# Side-chain changes in a nanobody directed at a Flavobacterium PepSY-like protein

The site on this Flavobacterium PepSY-like beta-lactamase inhibitor poses a problem of mixed chemistry. Its helices, loops and strands place hydrocarbon side chains beside polar groups, charges and accessible backbone. A binder must cover the nonpolar surface without stranding groups that would otherwise bond to water.

Target sequence: MKNFLFSIFIVVSFSSYSSATVNDIKLFYLFQEVLFKKIEANQIPSQVLKKASARYSGYSLNEVFVNENNEYKLVLKKNDKIINVYYKDTGGFIKEEAK

Starting nanobody sequence: DVQLVESGGGLVQPGGSLRLSCAASGRTSGIVSMGWFRQAPGKEREFVVAINLVGGTEDAVSLEGRFTISRDNAKNTVYLQINSLRPEDTAVYYCASTNTFDGGVMTSPDDYDYWGQGTLVTVSS

Co-folded model of the target and the binder:
């Protein structure tokens, strides 16, 4: 009986103090990574390909990802420059970010 | 790093047909164009036909439409259908791929990043 009550107190204190902040940050990052699934370039909608190839002529396509909102992430490289570009499945440009 | 493996080469009689295959493996997720080139003995490597991701194709006009490319997206494989074979079609046929956007179809060997080892097509006389 004494060990059970002592264990409950430690678990509650530890969970309330230290785990909430660090685990929430790590879970947030893991959740963002799970939201994007890697796909092949041949799975990119033609509208996205047309827009991206015209806007980023001369860039190499390194990787492609899609999320459950049908937003496409293209990892593009030119020389030493690496960027992430985001498109809606309809070809609408969302954003560009340095990597 | 993309590996390309050609197959389907061999000996064929004039007027015959051949279908070559090129299977891509490795980091294939960035391939935006694939094509076929050939090199006859003593000649430079020349463009035959290519296909991009939106289905755009370009073929060498001098080949008179006898060479057709198709793509199986599920297998990362392209095919070269060669019809009405002639002795001058004797060459090593190479598959090539690129990850680079161009807005069109690339026809120069210098535009391609990855190359197969080639498959020999011999048309008997």
């Amino acid at each position: 009986m004494k060990n059970f009550l002592f264990s409950i107190f430690i678990v509650v204190s530890f969970s309330s103090y230290s785990s909430a902040t660090v685990n929430d940050i790590k879970l947030f990052y893991l959740f963002q990574e799970v939201l994007f699934k890697k796909i092949e370039a041949n799975q990119i909608p033609s509208q996205v390909l047309k827009k991206a190839s015209a806007r980023y002529s001369g860039y190499s396509l390194n990787e492609v990802f899609v999320n459950e909102n049908n937003e496409y992430k293209l990892v593009l490289k030119k020389n030493d420059k690496i960027i992430n570009v985001y498109y809606k499945d309809t070809g609408g440009f969302i954003k560009e970010e340095a990597k | 790093d993309v590996q390309l493996v050609e197959s389907g080469g061999g000996l064929v009689q004039p007027g015959g047909s051949l279908r070559l295959s090129c299977a891509a493996s490795g980091r294939t997720s960035g391939i935006v164009s694939m094509g076929w080139f050939r090199q006859a003995p003593g000649k430079e490597r020349e463009f035959v036909v290519a296909i991009n991701l939106v289905g755009g194709t370009e073929d060498a006009v001098s080949l008179e439409g006898r060479f057709t490319i198709s793509r199986d997206n599920a297998k990362n494989t392209v095919y070269l259908q060669i019809n009405s074979l002639r002795p001058e079609d004797t060459a090593v046929y190479y598959c090539a791929s690129t990850n680079t956007f161009d807005g069109g179809v690339m026809t120069s060997p210098d535009d391609y990043d990855y190359w197969g080892q080639g498959t020999l097509v011999t048309v008997s006389s």

Numbering is sequential along each chain, not by antibody convention. All structures and outcomes here are computed predictions, not measurements. Each candidate is made from, and compared with, the best design so far, called the template. Mutations are always in the nanobody.

Initially, CDR1 meets target E40, A41, L61 and N62, while CDR2 lies against the helical residues A41, N42, S46 and L49. CDR3 hydrogen-bonds to the backbone of target G58, Y59 and L61.

## 1. V54->L

For V54->L in CDR2, the predicted verdict is an improved binder. Valine contacts target S46 and L49; leucine keeps both and reaches K50. Its extra carbon probably covers more of the helix surface. L54 enters the template.

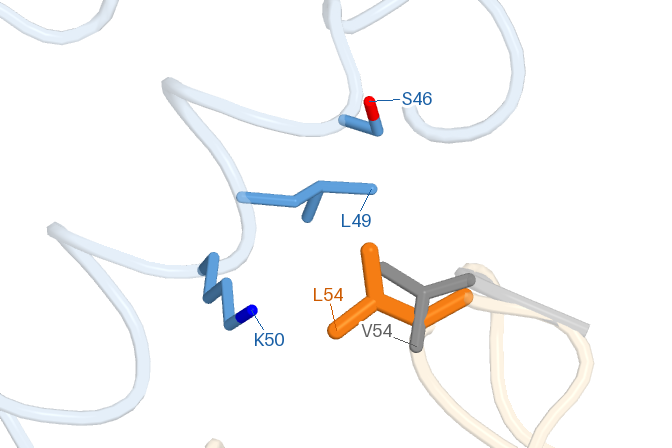
V54->L beside target S46, L49 and K50, with the old side chain gray, the new one orange and target residues blue. Throughout, dashed lines are the polar contacts of just the one model drawn; the text follows the consensus of the predictions, so the two can differ.

## 2. S29->E and T100->S

Together, S29->E (CDR1) and T100->S (CDR3) sharply reduce predicted binding. E29 gains a salt bridge to target K38 but loses a backbone hydrogen bond with E40, and binder R27 now sits near the like-charged K38. S100 still bonds to target S60 but loses contact with G58. Neither mutation can be blamed individually, and both are dropped.

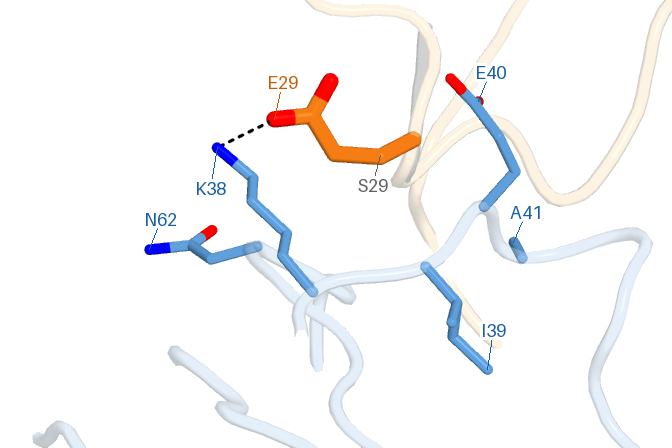
S29->E with target K38, E40 and A41.

## 3. D102->E

According to the structural model, D102->E in CDR3 decreases binding. Aspartate only grazes target S57, and glutamate grazes S57 and G58. Such faint contacts do not explain the loss. The template keeps D102.

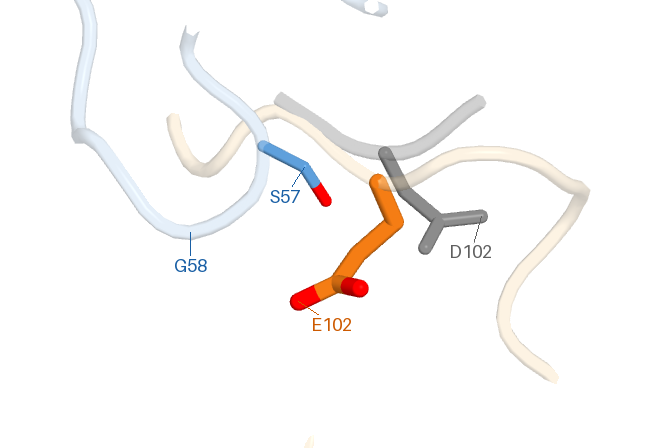
D102->E near target S57 and G58.

## 4. T100->E

The T100->E variant shows reduced predicted binding. Glutamate preserves threonine's contact with target G58 but not its hydrogen bond to S60. A long, charged side chain may fit poorly so close to the target backbone. T100 stays.

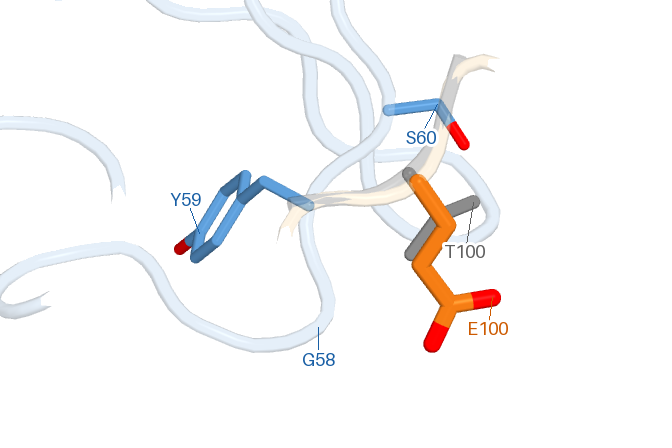
T100->E with target G58, Y59 and S60.

## 5. L54->H

For L54->H, the computed verdict is an impaired binder. Histidine touches target L49 and K50 and hydrogen-bonds to their backbone, but gives up S46. Leucine's nonpolar fit apparently outweighs the new bonds, and it is retained.

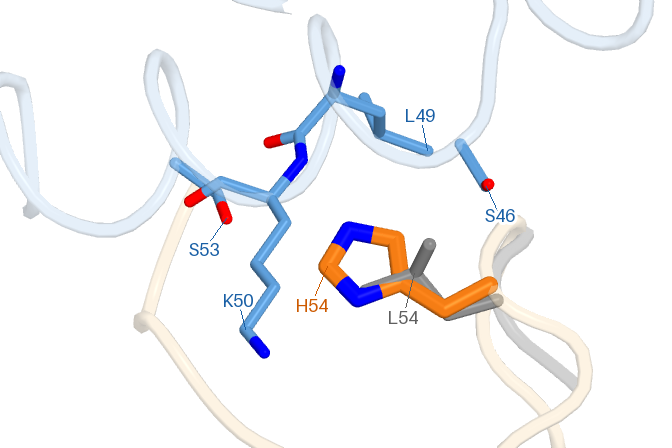
L54->H with target S46, L49 and K50.

## 6. T100->Y

The effect of T100->Y is to lower predicted binding. Tyrosine rests against target S60, losing both the hydrogen bond to it and the G58 contact. As with glutamate, the larger side chain seems less suitable than compact threonine. The template is unchanged.

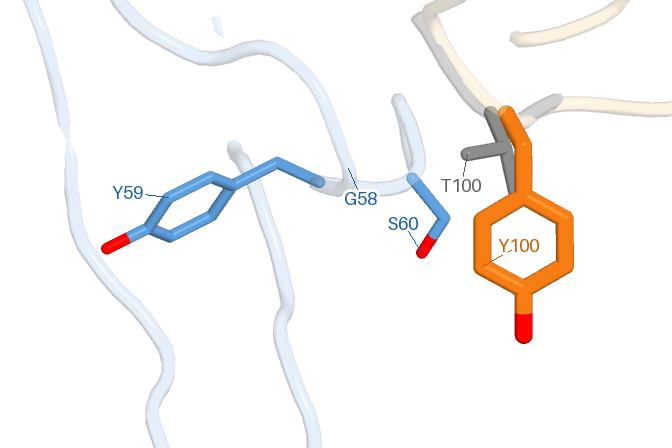
T100->Y with target G58, Y59 and S60.

## 7. D102->S

In the model, D102->S increases binding. Serine brushes target S53 as well as S57, too lightly to account for the gain. Given the glutamate result, an acidic group may be unwelcome here, perhaps because it sheds water without finding a partner. S102 is carried forward.

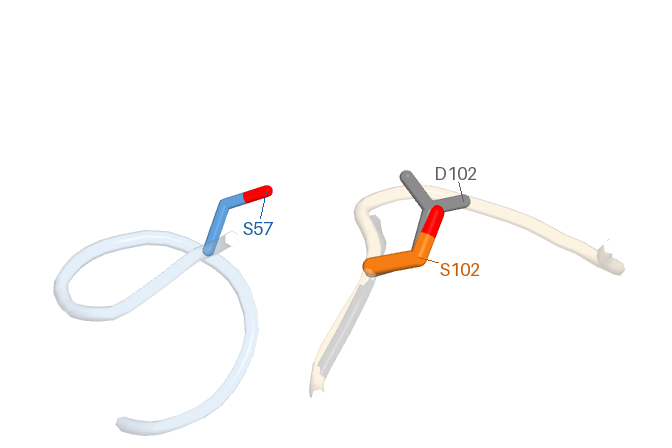
D102->S near target S57.

## 8. L53->N

The CDR2 variant L53->N shows greatly reduced predicted binding. Leucine nestles against target A41, N42 and L49, whereas the asparagine variant cannot be placed reliably on the target. The two side chains are similar in size, which implicates the loss of hydrophobic character. L53 stays.

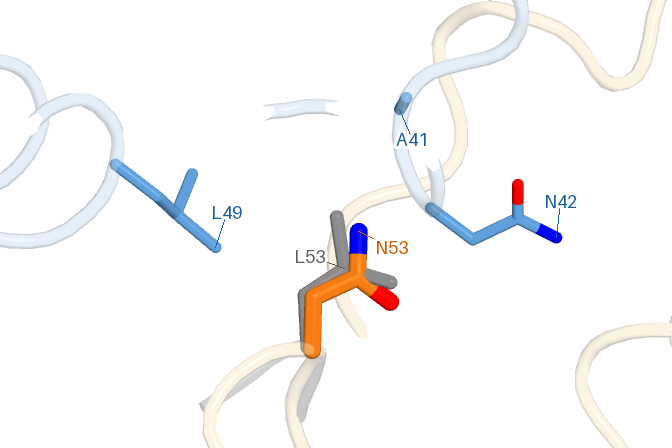
L53->N with target A41, N42 and L49.

## 9. F101->L

For F101->L in CDR3, the prediction is an improved binder. Phenylalanine contacts target L49, A52, S53, Y56, L61, L74 and L76. Leucine keeps only S53, Y56 and L76, along with the backbone bonds to G58 and Y59, and binder T100 loses its bond to S60. These losses do not explain the gain, though a smaller hydrophobic group may sit with less strain. L101 joins the template.

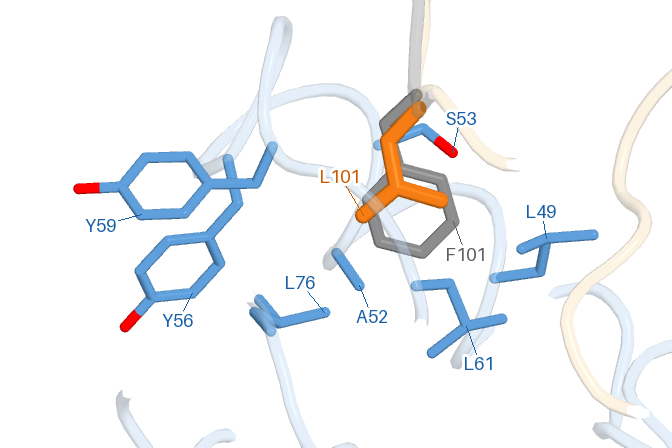
F101->L among target L49, A52, S53, Y56, L61 and L76.

## 10. N99->G

N99->G in CDR3 weakens predicted binding. Glycine preserves the backbone pairing with target L61 but lacks the additional hydrogen bond that asparagine's side chain makes to that backbone. This loss, or a more flexible loop, could be responsible. N99 is kept.

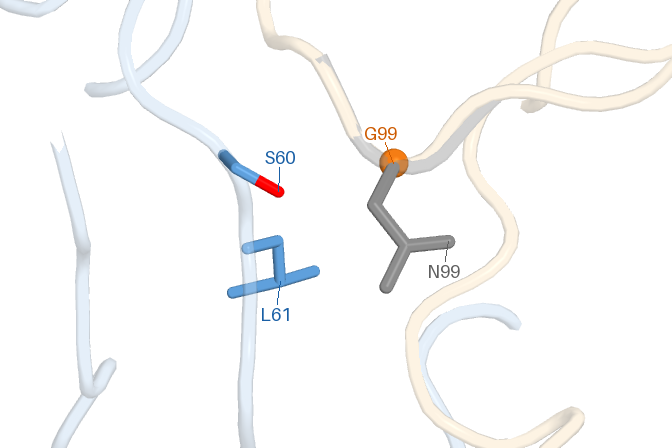
N99->G with target S60 and L61.

## 11. L53->Y

According to the model, L53->Y decreases binding sharply. Tyrosine retains target N42 but loses A41 and L49. New contacts elsewhere, from binder S29 to the target N62 backbone and binder L101 to A52, do not compensate. With the asparagine result, this suggests that both aliphatic character and shape matter. L53 remains.

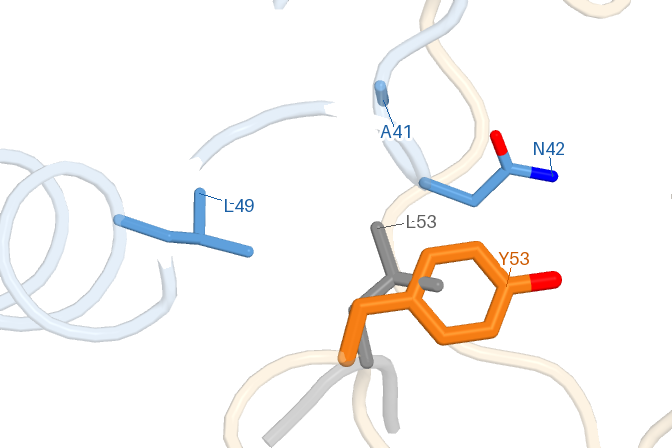
L53->Y with target A41, N42 and L49.

## 12. L101->Q and S102->T

The variant combining L101->Q and S102->T shows far weaker predicted binding. No dependable bound arrangement emerges. Glutamine puts a polar amide where leucine meets target S53, Y56 and L76, a plausible cause, but threonine's effect at the lightly engaged position 102 is not isolated. Both are discarded.

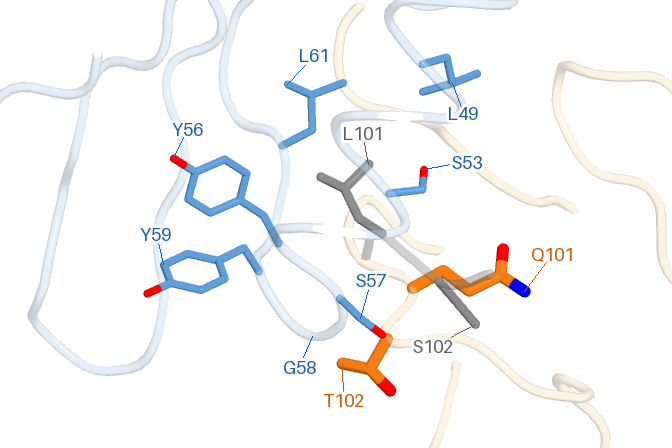
L101->Q and S102->T laid onto the template's pose, near target S53, Y56, S57 and L61.

## 13. T28->N

For T28->N in CDR1, the modelled verdict is an impaired binder. In this template, threonine only skims target E40, while asparagine hydrogen-bonds to the backbone of N62. The contacts leave the decline unexplained, and T28 is retained.

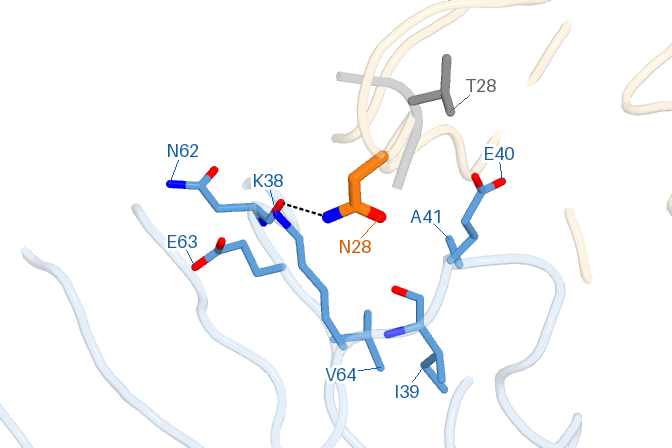
T28->N with target E40, A41 and N62.

## 14. G30->S

G30->S in CDR1 leaves predicted binding about as it was. Glycine lies loosely near target A41, L61 and N62. Serine presses against L61 and bonds to the N62 backbone, but binder N99 loses its side-chain bond to L61. The changes may cancel. G30 stays.

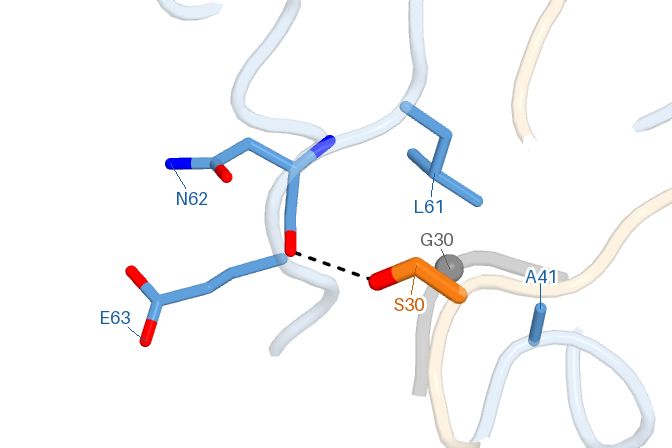
G30->S with target A41, L61 and N62.

## 15. G103->E and M106->L

In the model, G103->E and M106->L, both in CDR3, together increase binding. Glycine scarcely reaches target S53 and S57, whereas glutamate lies against A54. Neither residue at 106 touches the target consistently, although it could influence loop shape. Credit cannot be divided, and both mutations enter the template.

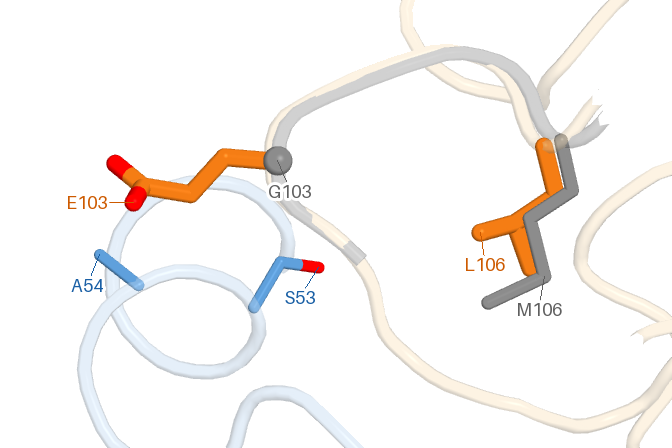
G103->E and M106->L, with target S53 and A54.

## 16. E103->R

The E103->R variant shows essentially unchanged predicted binding. Arginine contacts target A54, as glutamate does. Tolerance of a charge reversal suggests that any benefit here comes from the hydrocarbon stem both share. E103 is kept.

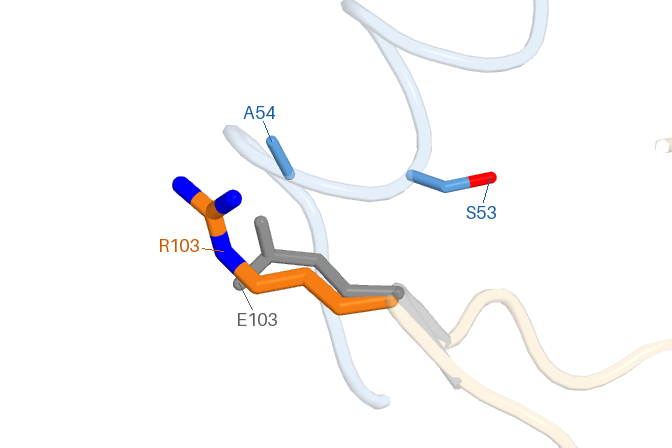
E103->R with target S53 and A54.

## 17. I31->L

For I31->L in CDR1, the prediction is a roughly equivalent binder. Both isomers only brush target A41, consistent with a peripheral role. Binder S29 gains a bond to the target N62 backbone without evident benefit. I31 stays.

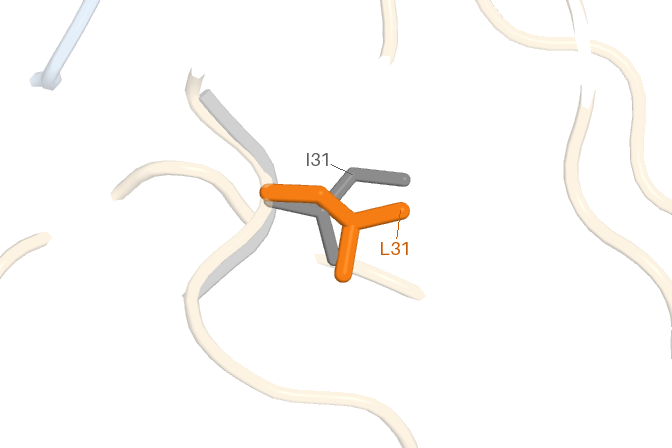
I31->L, with no target residue close enough to be drawn.

## 18. L101->N

L101->N cuts predicted binding drastically. Leucine in this template contacts target A52, S53, Y56 and L76, but the asparagine variant yields no credible complex. This single mutation supports the inference that the largely nonpolar pocket accepts an amide poorly. L101 is retained.

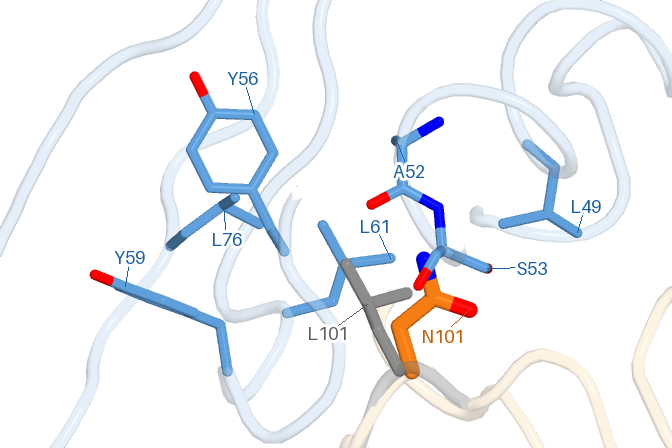
L101->N laid onto the template's pose, among target A52, S53, Y56 and L76.

## The best design and the target's preferences

The best design is candidate 15, carrying V54->L, F101->L, D102->S, G103->E and M106->L. It is predicted to bind far better than the starting nanobody, with a confidently modelled interface.

Final sequence: DVQLVESGGGLVQPGGSLRLSCAASGRTSGIVSMGWFRQAPGKEREFVVAINLLGGTEDAVSLEGRFTISRDNAKNTVYLQINSLRPEDTAVYYCASTNTLSEGVLTSPDDYDYWGQGTLVTVSS

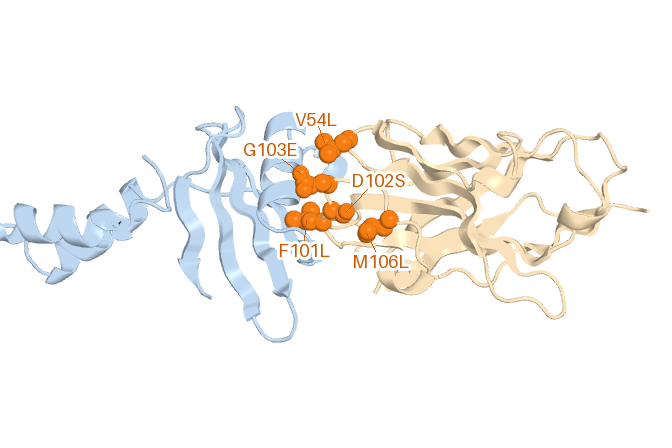
The final complex, with the target pale blue, the binder pale orange and side chains that differ from the start as orange spheres.

The predictions favor leucine at three binder positions: 53 against target A41, N42 and L49; 54 along S46, L49 and K50; and 101 among A52, S53, Y56 and L76. Amides at 53 or 101 and tyrosine at 53 are especially costly, and leucine outperforms histidine at 54 and phenylalanine at 101.

Around these anchors, binder S29, N99 and L101 pair with the target backbone at A41, L61 and G58/Y59, respectively. The predictions favor keeping asparagine at 99 and threonine at 28 and 100, with neutral serine instead of an acid at 102. Position 103 accepts a long side chain of either charge, and 30 and 31 tolerate the small changes tried. What they discourage is trading a close nonpolar fit for polar groups, even when new hydrogen bonds appear.